# Substitution analysis of a minibinder against a DUF2344 domain-containing protein

The starting design was a helical minibinder of 73 residues, modelled with its second helix lying across helices and loops of a DUF2344 domain-containing protein from the Cyanobacteriota/Melainabacteria group. All structures and outcomes described here were predictions, and none was tested by experiment.

Target sequence: MEQNYHVIKIKYSKGDEIKYISHLDLIRALERAIRRAGLPIAYSQGFNPRMLISYKTRALKVGETSDECEAEIKLLENIPLQEIKNIMNTVLPKGMEIAATDMLSC

Starting design: PSEEAEREIREIAARGFEEKLDELLELTEDQAKIVLSFAVHRAMWRVGVEIDEELVEKLAEELMRRLRERRAQ

This is the structural model for those sequences.
């Protein structure tokens, strides 16, 4: 069966509470939240599978905040956009929030 | 849903619970309730049945009781 992904754009924030974490720690926090939420994220093939996520905005510096961080995630199941936002915001640490979700492709 | 569909939903949700137990143990009780309800919704979507919120509540509570038992061990 051909593997088709549901590509979801997420807009998220790095707030004052976590402004001093590194970019690497910010994306690790996002990826940990995806695991804790139980979202059906797709993984790359190969020896070291990685979550299929494309980070679309520049790396923020330590001390920098933004409301306009964007990533695209590939899910294996069709999940209502509001439910993706809600479950992520349940498990994200204080200082991070999903502001919007959009379907880019099925 | 039919009795067979409910059995399938329960089995899917229980398998997902065991696969994610380590993550579930890190959540607060309130977070875990929401995550487990979401897991039951996903099981229903996979089986292809219309969401039945009474069944979601029933199955999510069964999984919450199991989580509390595992936290006590």
């Amino acid at each position: 069966m051909e593997q088709n992904y549901h590509v979801i754009k997420i807009k998220y924030s790095k707030g004052d509470e976590i402004k001093y974490i590194s970019h690497l720690d910010l994306i690790r926090a996002l990826e940990r939240a995806i695991r804790r939420a139980g979202l059906p994220i797709a993984y790359s093939q190969g020896f070291n599978p990685r979550m299929l996520i494309s980070y679309k905005t520049r790396a923020l510096k330590v001390g920098e905040t933004s409301d306009e961080c964007e990533a695209e995630i590939k899910l294996l199941e069709n999940i209502p956009l509001q439910e993706i936002k809600n479950i992520m915001n349940t498990v994200l640490p204080k200082g991070m929030e999903i502001a919007a979700t959009d379907m880019l492709s099925c | 849903p039919s009795e067979e569909a409910e059995r399938e939903i329960r089995e899917i949700a229980a398998r997902g619970f065991e696969e994610k137990l380590d993550e579930l143990l890190e959540l607060t009780e309130d977070q875990a309730k929401i995550v487990l309800s979401f897991a039951v919704h996903r099981a229903m979507w996979r089986v292809g049945v219309e969401i039945d919120e009474e069944l979601v509540e029933k199955l999510a509570e069964e999984l919450m009781r199991r989580l509390r038992e595992r936290r006590a061990q």

Along the binder's second helix, Gln31 and Ile34 lay against target Thr90, Val35 met target Ile87, and Phe38 rested on a hydrophobic patch formed by target Leu39, Ile79 and Ile87. Further on, binder Arg42 and Trp45 engaged the target's loops. At the other end of the site, binder Glu26 paired with target Arg32, and binder Leu27 leaned on target Arg36. Each variant was made by substitution in the current lead, initially this design, and compared with it.

## 1. Valine 35 to threonine

Changing valine 35 to threonine in the second helix ranked far worse. Valine had rested against target Ile87, whereas the variant could not be placed reliably. Threonine is similar in shape but trades a methyl for a hydroxyl, which suggested that polarity was poorly tolerated here.

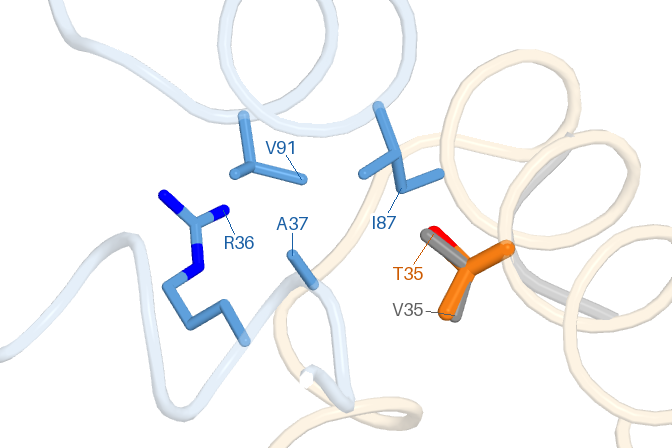
Valine 35 (gray) to threonine (orange), superimposed on the earlier pose, with target Arg36, Ala37, Ile87 and Val91 in blue. Throughout, dashed lines are the polar contacts of just the one model drawn; the text follows the consensus of the predictions, so the two can differ.

## 2. Histidine 41 to arginine

Replacing histidine 41 with arginine in the second helix ranked far better, and the variant became the current lead. Histidine had made no consistent contact, while arginine lay against target Glu83 and formed a salt bridge with it. Greater length and a dependable positive charge probably brought this carboxylate within reach.

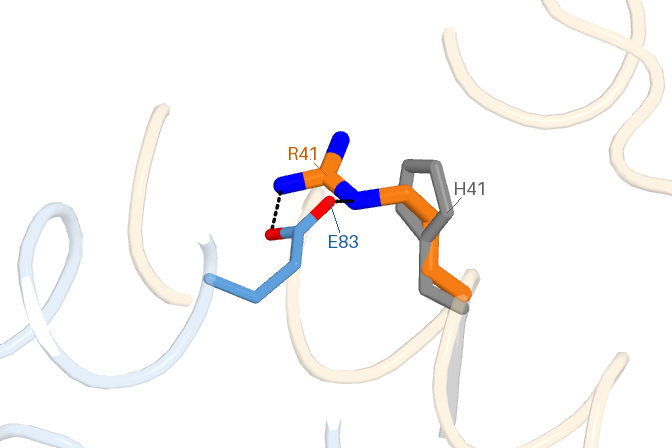
Histidine 41 to arginine, with target Glu83.

## 3. Glutamate 23 to aspartate and phenylalanine 38 to leucine

Glutamate 23 to aspartate, combined with phenylalanine 38 to leucine, was computed to be highly unfavorable. No reliable pose remained. Glu23, in the first helix, had only grazed target Arg35 and Arg36, whereas Phe38 had covered the hydrophobic patch. Losing the ring was a plausible cause, although the substitutions were not separated.

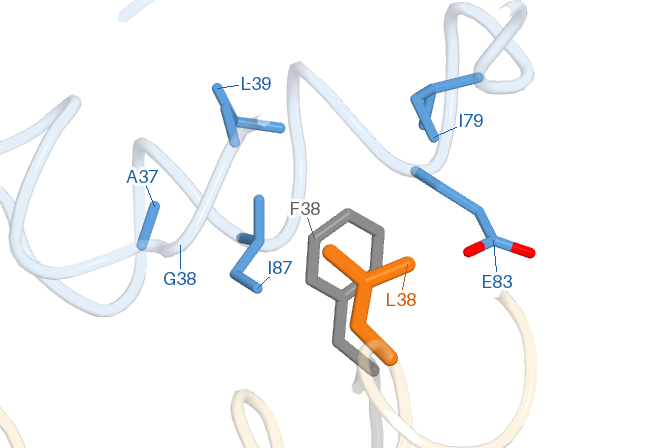
Phenylalanine 38 to leucine, with target residues including Leu39, Ile79 and Ile87.

## 4. Glutamine 31 to arginine and arginine 42 to isoleucine

With glutamine 31 changed to arginine and arginine 42 to isoleucine, the modelled interface deteriorated sharply. Arg31 preserved glutamine's hydrogen bond to the backbone of target Thr90. Arg42 had donated a hydrogen bond to the backbone of target Gly38, lain across target Pro40 and Ile79, and paired with target Glu77, but isoleucine scarcely reached these loops. Binder Val35 also lost target Ile87. New salt bridges from binder Glu23 to target Arg32 and Arg36 evidently did not compensate.

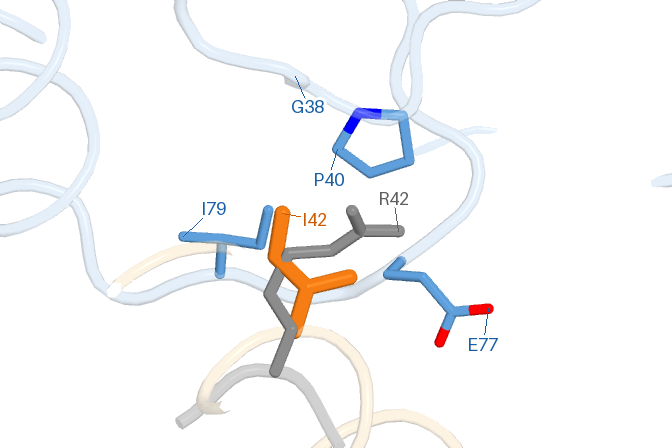
Arginine 42 to isoleucine, with target Gly38, Pro40, Glu77 and Ile79.

## 5. Glutamine 31 to glutamate and isoleucine 51 to proline

The variant combining glutamine 31 to glutamate with isoleucine 51 to proline ranked much worse. Glu31 left target Thr90 for a salt bridge with target Arg36, and binder Val35 parted from target Ile87. Position 51, in a binder loop, had no regular partner before or after, though proline may have constrained the backbone. Either substitution could have contributed.

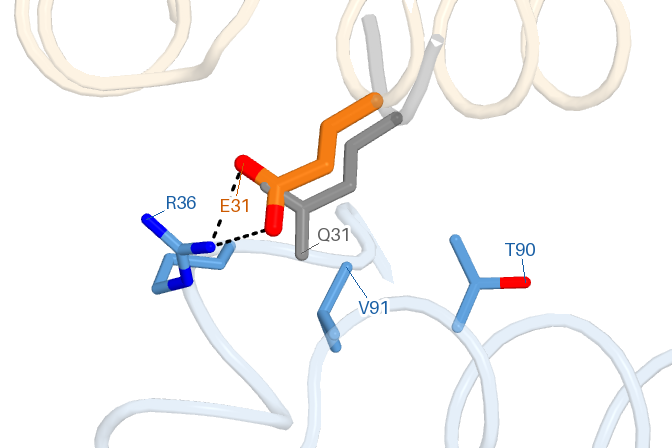
Glutamine 31 to glutamate, with target Arg36, Thr90 and Val91.

## 6. Arginine 46 to proline

Arginine 46 to proline was computed to be strongly unfavorable. Arginine had lain against target Glu77, and the variant had no well-defined placement. Proline lacks the amide hydrogen needed for helical hydrogen bonding, so it may have distorted the second helix as well as removing a contact.

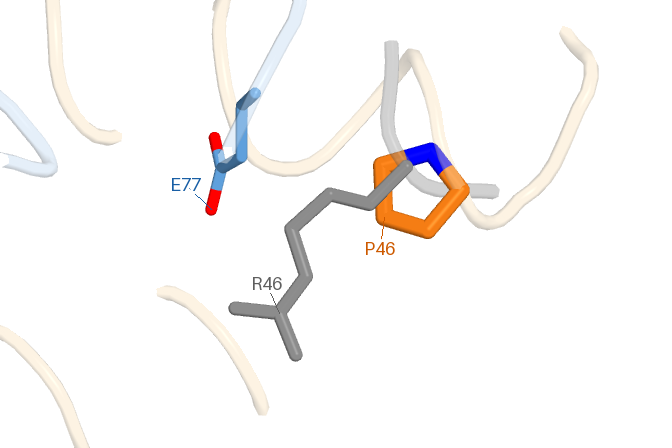
Arginine 46 to proline, superimposed on the earlier pose, with target Glu77.

## 7. Isoleucine 34 to tyrosine

When isoleucine 34 was changed to tyrosine, the design ranked worse. Tyrosine retained the contact with target Thr90 and extended to target Asn86 and Ile87. The contacts therefore did not explain the decline, and a wider footprint was no guarantee of improvement.

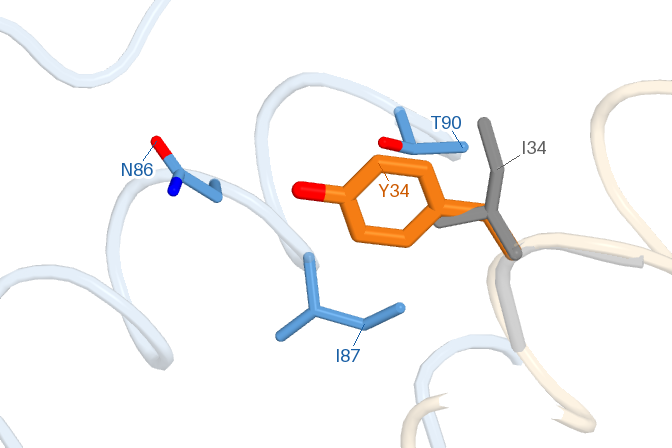
Isoleucine 34 to tyrosine, with target Asn86, Ile87 and Thr90.

## 8. Glutamate 26 to tryptophan and arginine 42 to tyrosine

Together, glutamate 26 to tryptophan and arginine 42 to tyrosine ranked far worse. The original residues had formed salt bridges with target Arg32 and Glu77, respectively, and no trustworthy pose emerged without them. Neutral rings could not reproduce either pairing, although the share of each in the loss was unresolved.

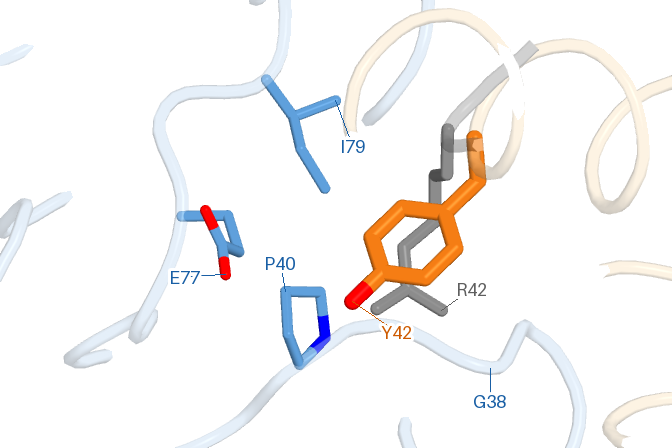
Arginine 42 to tyrosine, with target Gly38, Pro40, Glu77 and Ile79.

## 9. Lysine 20 to tryptophan

Lysine 20 to tryptophan, in the first helix, was computed to be unfavorable. A hydrogen bond to the backbone of target Arg35 gave way to packing against target Gly38. A flexible donor apparently suited this stretch of backbone better than a bulky ring.

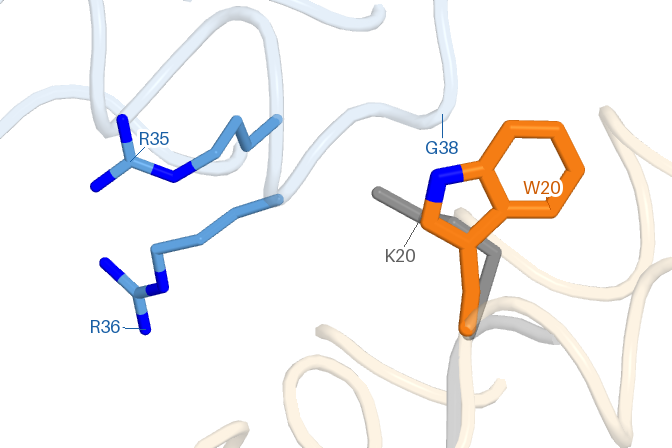
Lysine 20 to tryptophan, with target Arg35, Arg36 and Gly38.

## 10. Arginine 42 to lysine

On changing arginine 42 to lysine, the modelled interface deteriorated greatly. Lysine kept the hydrogen bond to target Gly38 and the contact with target Ile79, but lost target Pro40 and Glu77, the latter now pairing with binder Arg46. Positive charge alone thus seemed insufficient, and arginine's longer side chain and broad guanidinium group probably spanned the loops better.

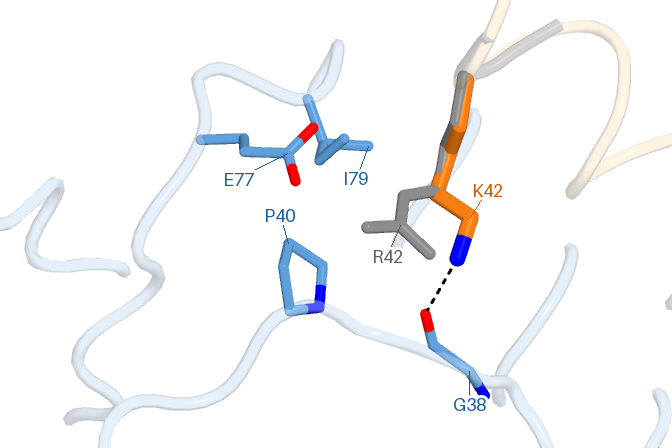
Arginine 42 to lysine, with target Gly38, Pro40, Glu77 and Ile79.

## 11. Arginine 41 to glutamate and arginine 42 to tyrosine

Arginine 41 to glutamate, made alongside arginine 42 to tyrosine, ranked much worse. The binder adopted another pose, with Glu41 paired to target Arg32 and Tyr42 hydrogen-bonded to and resting on target Arg28. Removing the partners of target Glu83 and Glu77 presumably undermined the original arrangement.

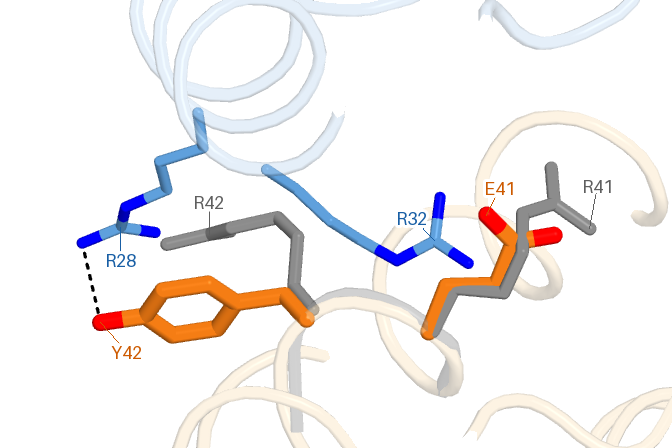
Arginine 41 to glutamate and arginine 42 to tyrosine, with the earlier binder superimposed on the new pose beside target Arg28 and Arg32.

## 12. Glutamate 23 to lysine

Converting glutamate 23 to lysine was computed to be very unfavorable. Glutamate had only brushed target Arg35 and Arg36, yet the pose changed, leaving lysine loosely near target Asn4, His6 and Leu76. Repulsion from those arginines may have been responsible, since charges interact without close contact.

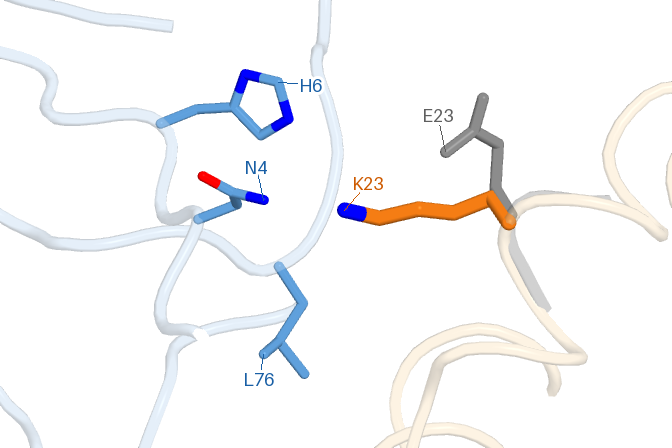
Glutamate 23 to lysine, with the earlier binder superimposed on the new pose beside target Asn4, His6 and Leu76.

## 13. Isoleucine 34 to lysine

With isoleucine 34 changed to lysine, the modelled interface improved, and this variant became the current lead. Both side chains lay against target Thr90, so the contacts offered no clear explanation. Lysine may have preserved that packing while presenting a charged tip to solvent, which neither isoleucine nor tyrosine could do.

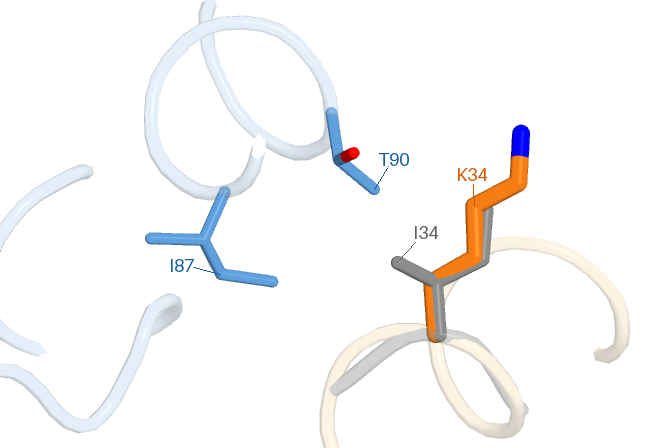
Isoleucine 34 to lysine, with target Ile87 and Thr90.

## 14. Phenylalanine 38 to tryptophan

Phenylalanine 38 to tryptophan ranked far worse. The phenyl ring had fitted among target Leu39, Ile79 and Ile87, whereas the variant's position was uncertain. The larger indole was probably a poor match for the shape of this patch.

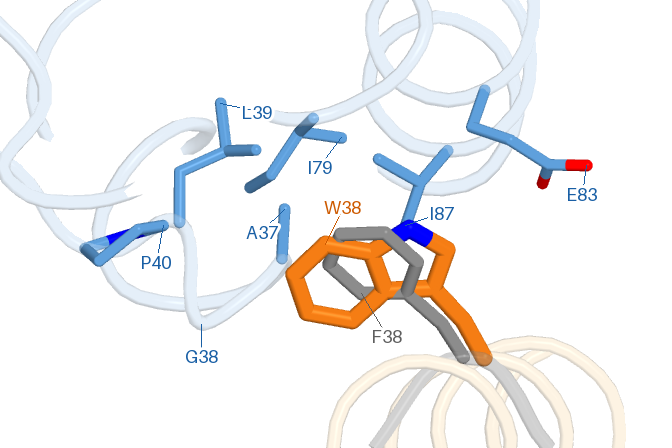
Phenylalanine 38 to tryptophan, with target residues including Leu39, Ile79 and Ile87.

## 15. Arginine 46 to lysine

Exchanging arginine 46 for lysine left the ranking essentially unchanged, and the current lead was retained. Lysine stayed against target Glu77 and added a salt bridge to it. Either basic residue appeared adequate, perhaps because binder Arg42 already paired with that carboxylate.

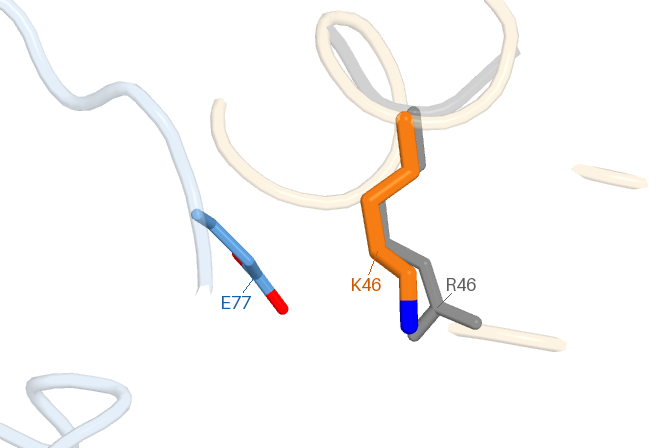
Arginine 46 to lysine, with target Glu77.

## 16. Glutamine 31 to glutamate and glutamate 54 to arginine

Glutamine 31 to glutamate, now accompanied by glutamate 54 to arginine, ranked worse. Glu31 again exchanged target Thr90 for target Arg36, while position 54, in the third helix, made no persistent contact in either form. Glutamate cannot donate a hydrogen bond to a backbone carbonyl, which could explain why both Glu31 variants declined, but it was never examined alone.

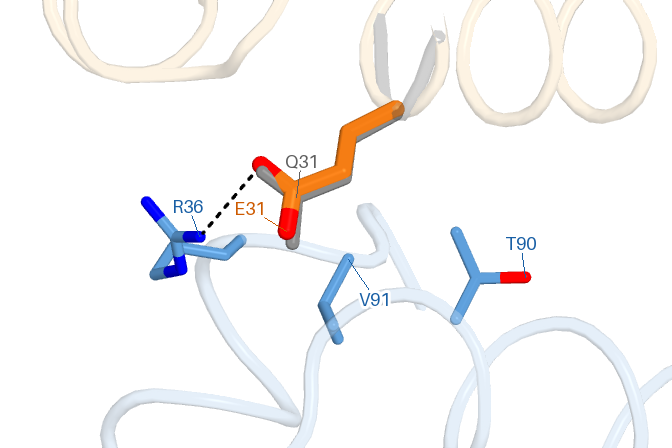
Glutamine 31 to glutamate, with target Arg36, Thr90 and Val91.

## 17. Tryptophan 45 to arginine and arginine 46 to lysine

The pairing of tryptophan 45 to arginine with arginine 46 to lysine was computed to be favorable, and both were carried forward. Tryptophan had rested on target Ile79, Pro80 and Glu83. Arg45 kept the Pro80 contact and took over the Glu83 salt bridge from binder Arg41, while Lys46 paired with target Glu77. Because Lys46 alone had been neutral, the gain probably depended on Arg45, whose charge suited this acidic edge.

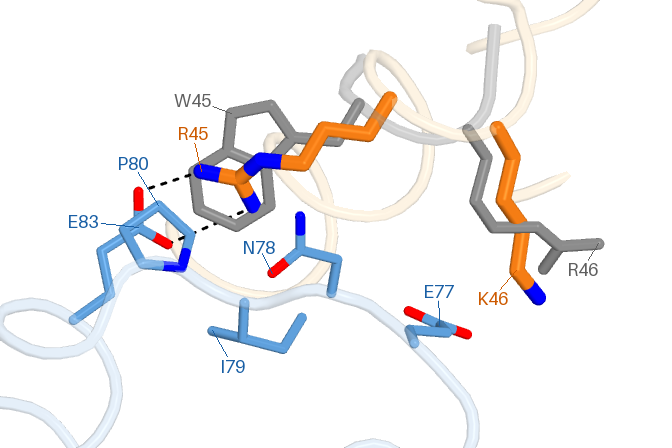
Tryptophan 45 to arginine and arginine 46 to lysine, with target residues including Glu77, Pro80 and Glu83.

## 18. Serine 37 to alanine

Serine 37 to alanine, in the second helix, was computed to be about neutral and was not adopted. Neither residue engaged the target consistently, so the hydroxyl appeared dispensable.

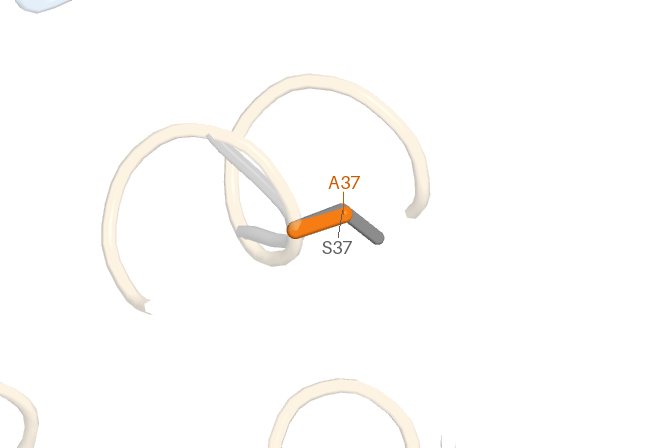
Serine 37 to alanine, with no target residue near enough to be shown.

## 19. Valine 35 to asparagine

After valine 35 was changed to asparagine, the modelled interface deteriorated. Packing against target Ala37 and Ile87 was replaced by hydrogen bonds to the backbone of target Arg36 and Ala37. Binder Lys20 also lost its bond to target Arg35, and binder Arg42 its contact with target Ile79. As with threonine, a polar group seemed a poor substitute for nonpolar packing.

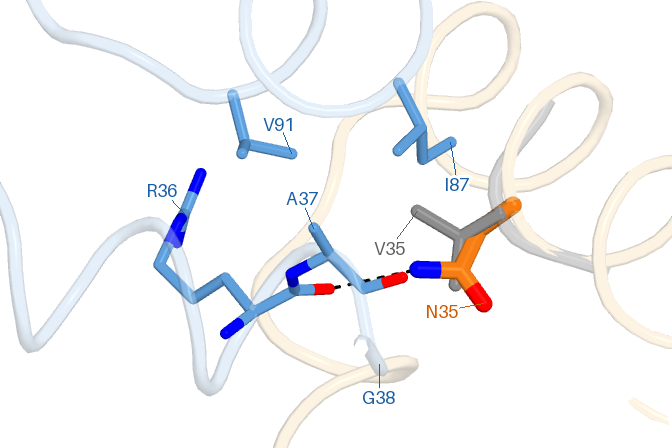
Valine 35 to asparagine, with target residues including Arg36, Ala37 and Ile87.

## The final design and the preferences of the target

The best design was variant 17, which differed from the start by Lys34, Arg41, Arg45 and Lys46. It ranked far better than the starting design, and its interface was predicted with confidence.

Final design: PSEEAEREIREIAARGFEEKLDELLELTEDQAKKVLSFAVRRAMRKVGVEIDEELVEKLAEELMRRLRERRAQ

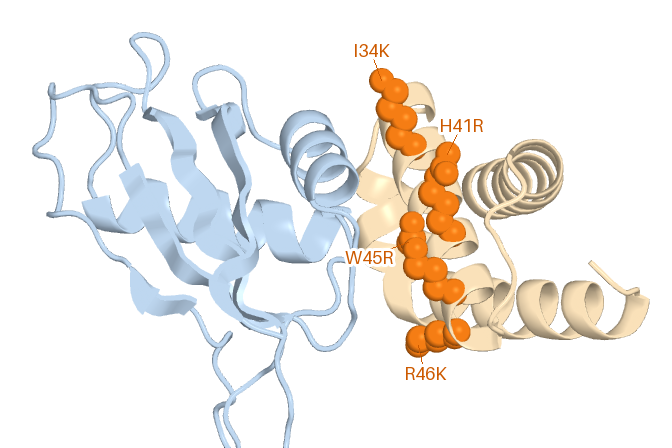
The final complex, with the target in pale blue, the binder in pale orange and side chains that differ from the start as orange spheres.

The predictions favored a closely fitted nonpolar center, with binder Val35 against target Ala37 and Ile87, and binder Phe38 among target Leu39, Ile79 and Ile87. Beside it, they favored arginine at binder position 42, linking the backbone of target Gly38 to target Glu77. Basic residues at binder positions 41, 45 and 46 suited the acidic edge formed by target Glu77 and Glu83, while binder Glu23 and Glu26 complemented the target's arginines on the other side. Binder Lys20 and Gln31 supplied hydrogen bonds to the target backbone, and lysine was preferred at position 34, next to target Thr90.

The predictions disfavored polar residues at binder position 35, tryptophan at 20 or 38, tyrosine at 34, lysine at 23 or 42, and proline at 46 within the contact helix. Leucine at 38 and glutamate at 31 also appeared worth avoiding, although the evidence for each came only from combined substitutions.